Substitutions in a nanobody against a Paenibacillus GIY-YIG nuclease family protein

Target sequence: MDKERKKALAAEYVLSERPAGVFRLVHVESGKSFVGTAPDVNAMKNRLLFQLKMGSNWIKPLQNDWNEYGEDAFRYEVLELFTPPEDGMYNLKKELERMEFEWLERLQPYGDKGYNKPPHDS

Starting nanobody sequence: QVQLQESGGGLVQAGGSLKLSCTASGLTRTILIMGWFRQIARKKREFVASINFLDGRTNYLDSVKGRFIISRDDAKNTLYLQMNSLKPEDTAVYYCAASKTILFEESPDDVNYWGQGTQVTVSS

Modelled complex:
Amino acid sequence: MDKERKKALAAEYVLSERPAGVFRLVHVESGKSFVGTAPDVNAMKNRLLFQLKMGSNWIKPLQNDWNEYGEDAFRYEVLELFTPPEDGMYNLKKELERMEFEWLERLQPYGDKGYNKPPHDS
Amino acid sequence: QVQLQESGGGLVQAGGSLKLSCTASGLTRTILIMGWFRQIARKKREFVASINFLDGRTNYLDSVKGRFIISRDDAKNTLYLQMNSLKPEDTAVYYCAASKTILFEESPDDVNYWGQGTQVTVSS
């Protein structure tokens, strides 16, 4: 009981520090994924799942698969957390963009492999 | 300056149990996952078990599922591996490992920090 309360308080405290990073939402059976970044991956998880449950997510192929296969068919994962540089100077938006590019190159979540738009619209 | 120190290895008869410990120091908030790998002779280190620090999700090598249990004690910064129903093929050097990325389980190359290893020997 006391340990359960301490765990809940620790989790709330960690959320207040806002873990930035790269996440994916995976349709487990197909392996299709959507990769994105957030300044708070915990807040992003809640927002993304809420939108999908309400039918209001902007990524139509993802929303369609969610509606067809249901919530239990999907897994939200944090791929990597942002590590602030030791010198303390950074632009979070630019750092997250760099991390996103690296993960998009590694995972290629396009077409049959995912829900991201291919990078060809410059 | 992340440092990982394993303990709890030793000699045990087949069917027996051991509990490995890994005490961690210097962990940053960005360590996403910790777990255990093992190395048999001169083979590559193979993934054994992991625990995700954000959601508590665990994963196991198929051959150890149901026999091994990974857990952690955040207050002591200690990771555990309870190994039950040990078999001679479980004989290996067991390494504590930590990573900033989730792909830890796919390759030892994604591991950022390693312990020194602890020998587990299972006799028949």

The site centres on a target strand running from Val78 to Leu81, the loop after it that carries Thr83, and a helix bearing Trp103 and Arg106. In the starting design, CDR3 lies along the strand: binder Ile102 makes a backbone-to-backbone hydrogen bond with target Leu79, and binder Thr101 packs against target Glu80 and Trp103. Binder Leu103 and Asp110 meet the helix. CDR1 reaches target Glu17, Val78, Leu81 and Thr83, while CDR2 touches target Arg75, Glu77 and Val78.

Residues are numbered sequentially along each chain, not by an antibody scheme. All structures and binding effects described here are predicted by computation, and none is measured. Each mutant is built on the current lead, the best design up to that point, and compared with it.

1. T101K, in CDR3, comes out ahead in the prediction. Lys101 packs against target Glu80 and Trp103, as the threonine does. Elsewhere, binder Leu103 gains a backbone hydrogen bond to target Arg106, and binder Glu106 forms a salt bridge with the same arginine. Lysine plausibly suits this spot because its long aliphatic stem can lie against the tryptophan while its positive charge complements the glutamate, although no salt bridge to Glu80 appears. The mutant becomes the current lead.

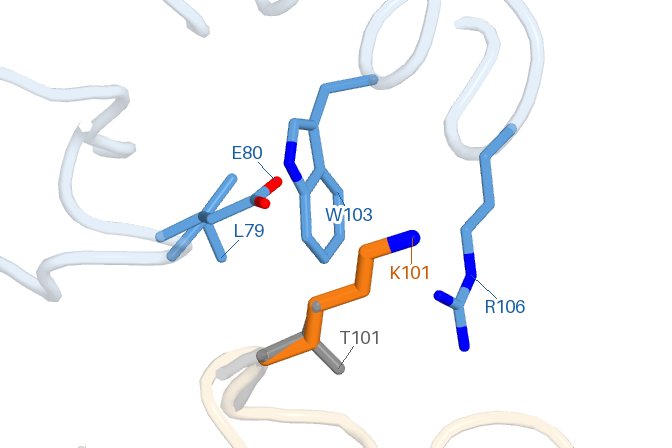
T101K beside target Leu79, Glu80, Trp103 and Arg106, with the old side chain in gray, the new one in orange and target residues in blue. The close-ups each come from a single predicted structure, whose polar contacts are dashed; the text goes by what most predictions agree on, which may be fewer bonds.

2. R57W, in CDR2, is predicted to be neutral. Binder Arg57 has mixed surroundings: it forms a salt bridge with target Glu77 but also packs against the like-charged target Arg75. Tryptophan keeps the packing and gives up both the attraction and the repulsion. Binder Asp55 now pairs with Arg75, and binder Leu103 picks up target Leu79. The gains and losses may simply cancel, and the current lead keeps Arg57.

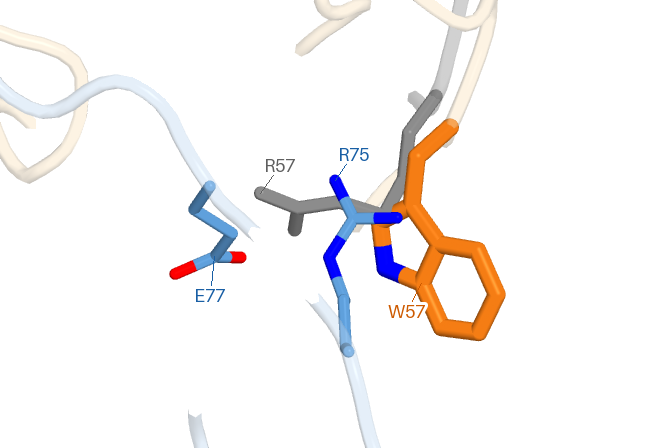
R57W with target Arg75 and Glu77.

3. With R29N, in CDR1, predicted affinity falls. In the current lead, binder Arg29 makes a backbone hydrogen bond to target Glu12 and both packs against and hydrogen-bonds to target Ser16. The shorter asparagine only grazes target Tyr13, Val14, Ser16 and Leu81, so reach is probably what it lacks. A new hydrogen bond from binder Lys100 to target Thr83 does not make up the difference, and Arg29 stays.

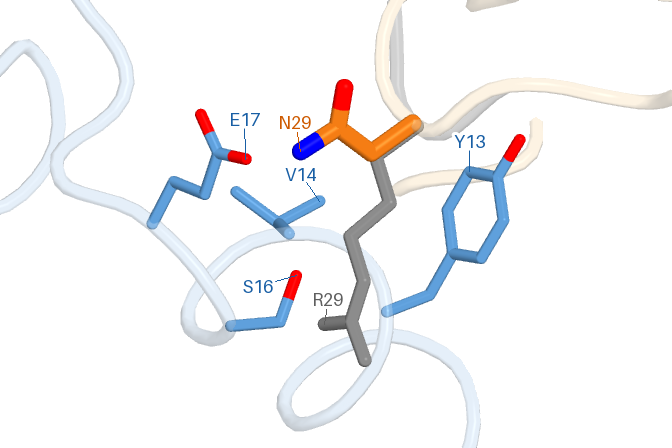
R29N near target Tyr13, Val14, Ser16 and Glu17, with the old binder superposed on the new pose.

4. R57S ranks worse. Serine makes no lasting contact with the target, so the salt bridge to target Glu77 and the packing on target Arg75 both disappear. Unlike tryptophan, it offers nothing in exchange beyond relief from the like charge, which apparently is not enough. The substitution is dropped.

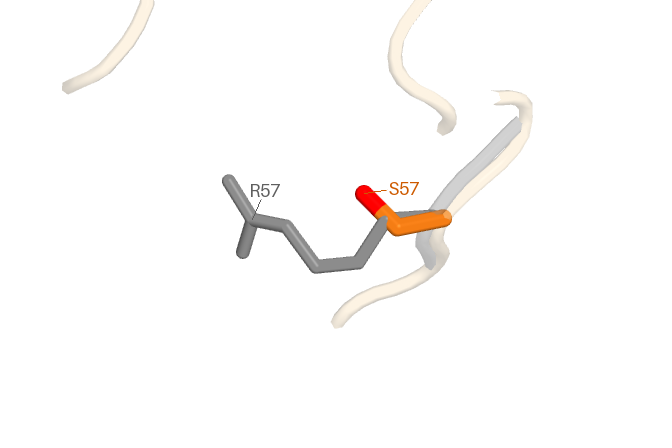
R57S, with the old binder superposed on the new pose and no target residue near enough to draw.

5. R57Q also comes out behind in the prediction. Glutamine is longer than serine, but it only brushes target Arg75 and cannot form the salt bridge with target Glu77. Among these single substitutions, only the one that keeps real packing on Arg75 holds level, which suggests that this contact has some value in the present pose. The current lead is unchanged.

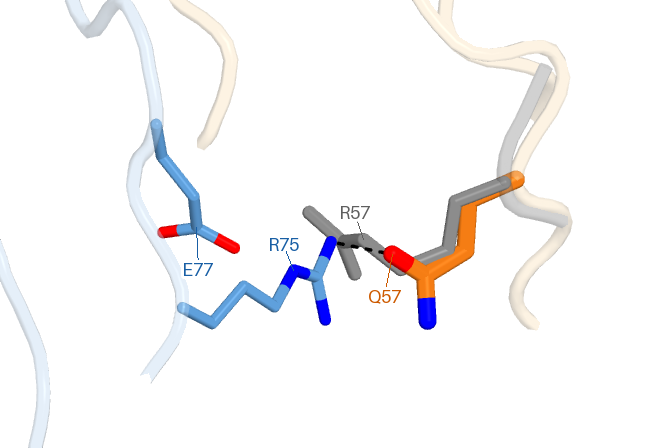
R57Q with target Arg75 and Glu77.

6. E106W, in CDR3, is predicted to be deleterious. Binder Glu106 forms a salt bridge with target Arg106, whereas tryptophan finds no stable partner. Binder Leu103 also loses its packing on target Trp103 and its backbone hydrogen bond to Arg106, and binder Arg29 no longer packs on target Ser16. Binder Phe104 does gain contact with Trp103. The acid probably helps hold CDR3 against the helix in this pose, and it is retained.

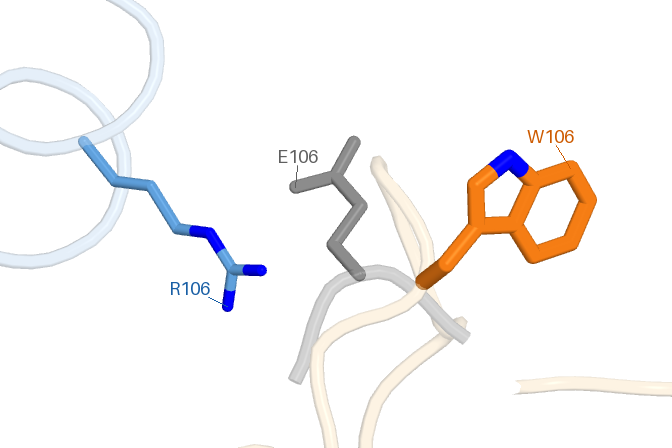
E106W with target Arg106.

7. L32F, in CDR1, ranks far worse. Binder Leu32 sits against target Val78, Glu80 and Leu81 on the central strand. With phenylalanine, the complex cannot be modelled with confidence, so there are no new contacts to interpret. One possibility is that the larger, rigid ring does not fit a space that leucine fills well. Leu32 stays.

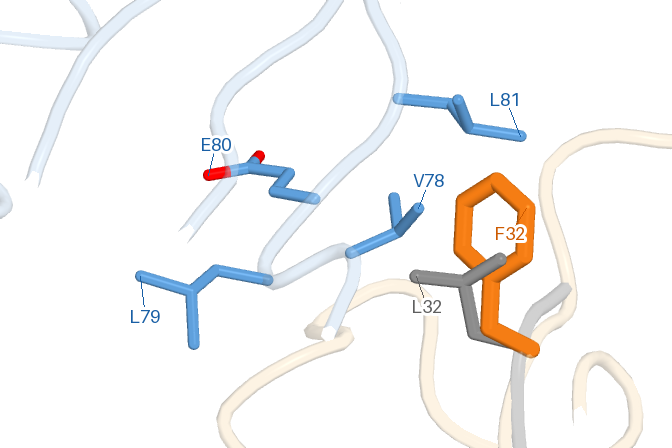
L32F against target Val78, Leu79, Glu80 and Leu81, with the mutant superposed on the earlier design's pose.

8. Predicted affinity falls sharply with K101M. Methionine packs against target Glu80 and Trp103 just as lysine does, but binder Leu103 loses its backbone hydrogen bond to target Arg106, and binder Arg29 loses its packing on target Ser16. Methionine is long and flexible like lysine, and uncharged like the original threonine. That both trail lysine points to the positive charge near Glu80, though the contacts hardly account for so large a drop. Lys101 is kept.

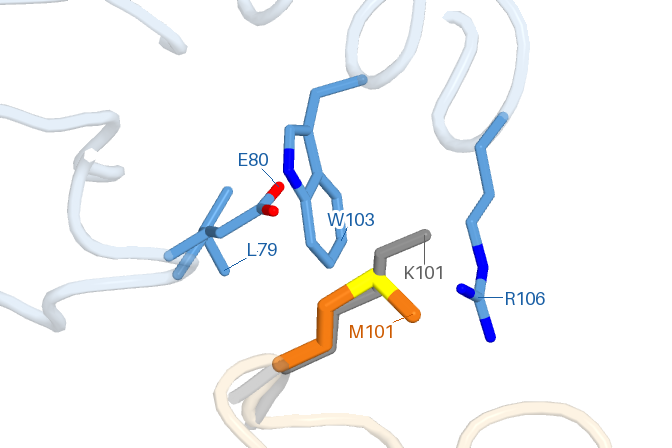
K101M beside target Leu79, Glu80, Trp103 and Arg106.

9. R57T and K100R, made together in CDR2 and CDR3, are predicted to be beneficial. Thr57 gives up the arginine's contacts with target Arg75 and Glu77 and makes no steady ones of its own. Binder Lys100 only skims target Leu79, Glu80, Leu81 and Thr83, whereas Arg100 makes a backbone-to-backbone hydrogen bond with Leu81 and packs on Thr83. The pose shifts as well. Binder Phe104 settles against target Arg24 and Leu79, and binder Lys101 comes close to the like-charged target Arg106. Packing is lost between binder Thr30 and target Leu81, binder Leu32 and target Glu80, and binder Leu103 and target Trp103. The extended backbone pairing is a plausible source of the gain, but neither substitution is tested alone, so neither can take the credit. Both pass into the current lead.

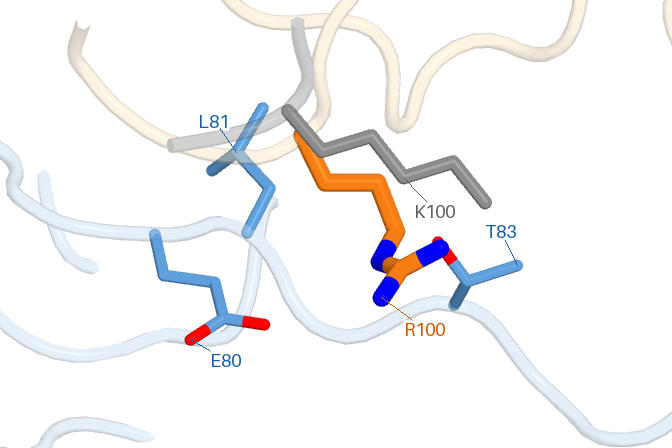
K100R with target Glu80, Leu81 and Thr83.

10. R100T leaves predicted affinity about level. Threonine keeps the backbone hydrogen bond with target Leu81 and loses the packing on target Thr83. This suggests that, in the shifted pose, position 100 contributes mainly through its backbone and needs neither length nor charge. With no clear gain, the current lead keeps Arg100.

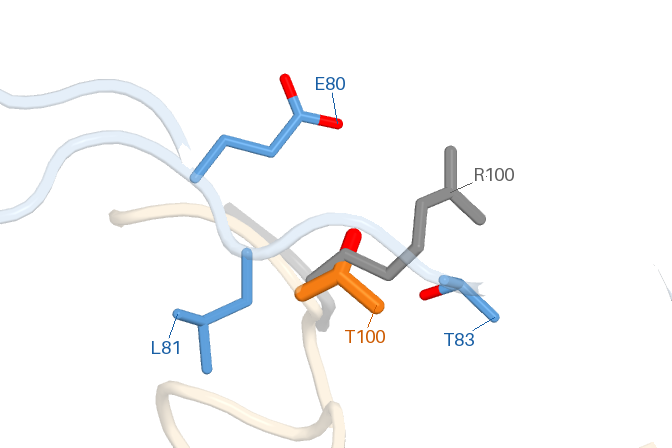
R100T with target Glu80, Leu81 and Thr83.

11. I102L, in CDR3, comes out far behind in the prediction. Leucine retains the backbone pairing and packing with target Leu79, and adds contact with target Glu77 and Val78. Around it, binder Phe104 leaves target Arg24 and Leu79, and binder Lys101 is no longer close to target Arg106. Binder Leu103 returns to target Trp103, and binder Glu106 again forms its salt bridge with Arg106. CDR3 thus seems to slip partway back toward its earlier arrangement. Isoleucine, being beta-branched, favors an extended backbone and may hold the loop in place better. Ile102 stays.

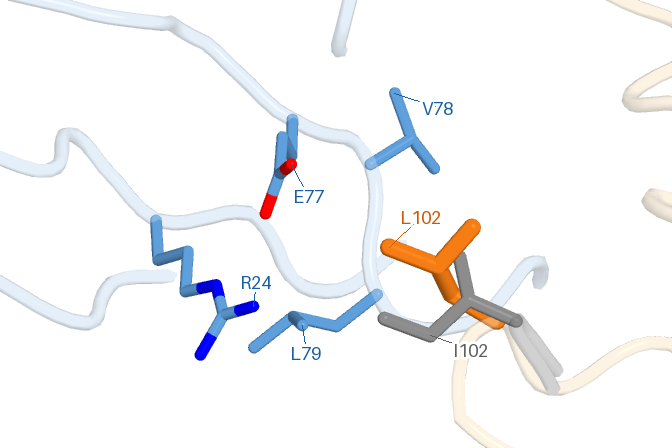
I102L with target Arg24, Glu77, Val78 and Leu79.

12. R100S ranks better. Serine keeps the backbone hydrogen bond with target Leu81 and, like threonine, gives up the packing on target Thr83. The contacts do not explain why serine gains where threonine only draws level. Its smaller side chain may let the two backbones pair with less crowding. The mutant becomes the current lead.

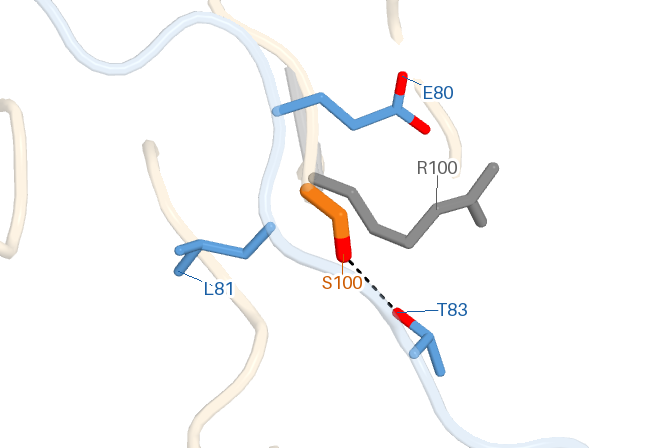
R100S with target Glu80, Leu81 and Thr83.

13. T30I, in CDR1, is predicted to be strongly deleterious. Binder Thr30 packs against target Phe82 and Thr83 and hydrogen-bonds to Thr83. The isoleucine mutant yields no reliable model of the complex. Isoleucine keeps the beta branch but replaces the hydroxyl with a larger nonpolar group, so a lost hydrogen bond, added bulk or both could be responsible. Thr30 is retained.

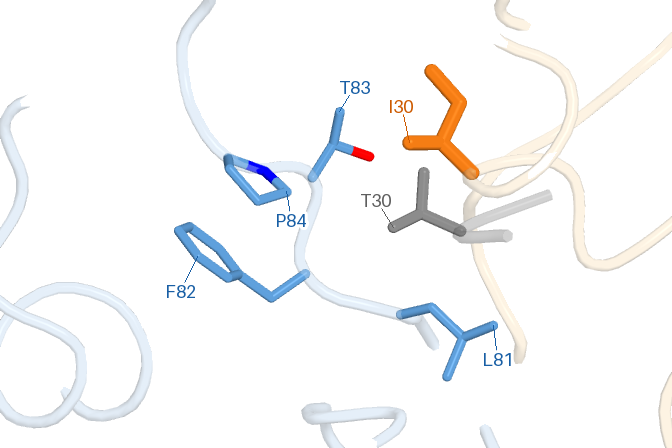
T30I near target Leu81, Phe82, Thr83 and Pro84, with the mutant superposed on the earlier design's pose.

14. S107N, in CDR3, makes no appreciable difference to the ranking. Neither serine nor asparagine holds a contact with the target, and an exchange of small polar residues away from the interface would be expected to matter little. The current lead keeps Ser107.

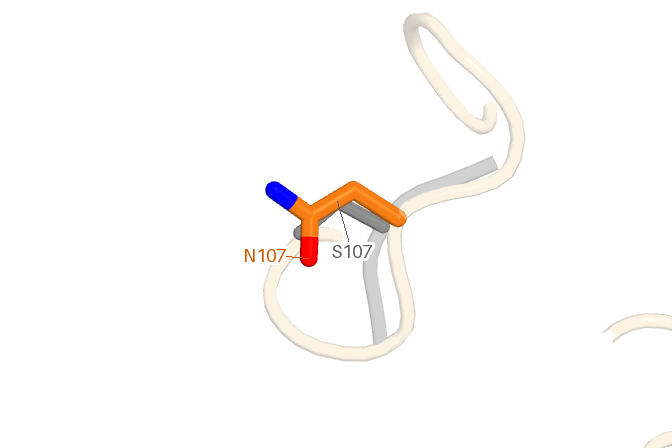
S107N, with no target residue close enough to be shown.

15. T30D lowers predicted affinity. Aspartate still hydrogen-bonds to target Thr83 and packs against it, but the contact with target Phe82 is gone, and binder Phe104 loses its packing on target Leu107. The penalty is milder than with isoleucine, consistent with the hydrogen bond mattering. Threonine probably does best because it combines a small polar group with a methyl group for packing. The substitution is not kept.

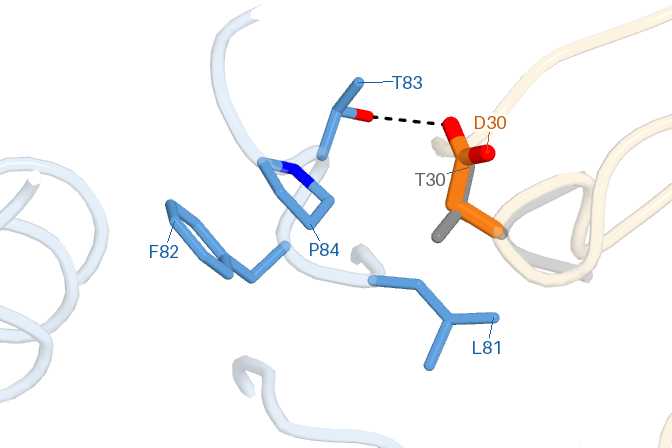
T30D near target Leu81, Phe82, Thr83 and Pro84.

The best design overall is mutant 12, which differs from the start by R57T, K100S and T101K. It ranks far better than the starting nanobody, and its interface is predicted with confidence.

Final nanobody sequence: QVQLQESGGGLVQAGGSLKLSCTASGLTRTILIMGWFRQIARKKREFVASINFLDGTTNYLDSVKGRFIISRDDAKNTLYLQMNSLKPEDTAVYYCAASSKILFEESPDDVNYWGQGTQVTVSS

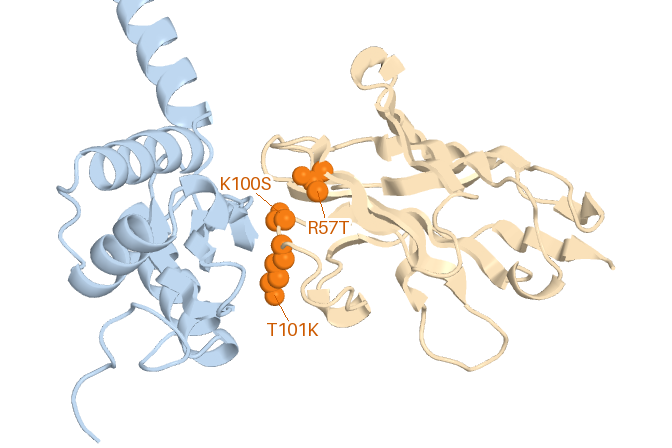
The whole final complex, with the target in pale blue, the binder in pale orange and the side chains that differ from the start as orange spheres.

For this target, the predictions favor a CDR3 that pairs backbone to backbone with the central strand, binder Ser100 with target Leu81 and binder Ile102 with target Leu79. Position 100 does best with a small side chain, 101 with a long, positive one against target Glu80 and Trp103, and 102 with beta-branched isoleucine. On the helix, binder Phe104 packs against target Arg106 and Leu107, and binder Asp110 forms a salt bridge with Arg106, though neither binder position is varied here.

In CDR1, the predictions favor a long, basic residue at 29, which in the final model pairs with target Glu17. They also favor threonine at 30, against target Phe82 and Thr83, and leucine at 32, against target Val78 and Leu81. In CDR2, Leu54 also covers Val78, while position 57 makes no steady contact in the final pose.

The substitutions most strongly disfavored in the predictions are phenylalanine at binder position 32, isoleucine at 30, methionine at 101 and leucine at 102. Asparagine at 29 and aspartate at 30 carry smaller penalties, as do tryptophan at 106 and serine or glutamine at 57 in the earlier pose. Along the strand, even a conservative change can be costly in the prediction, and touching more target residues does not by itself improve a design.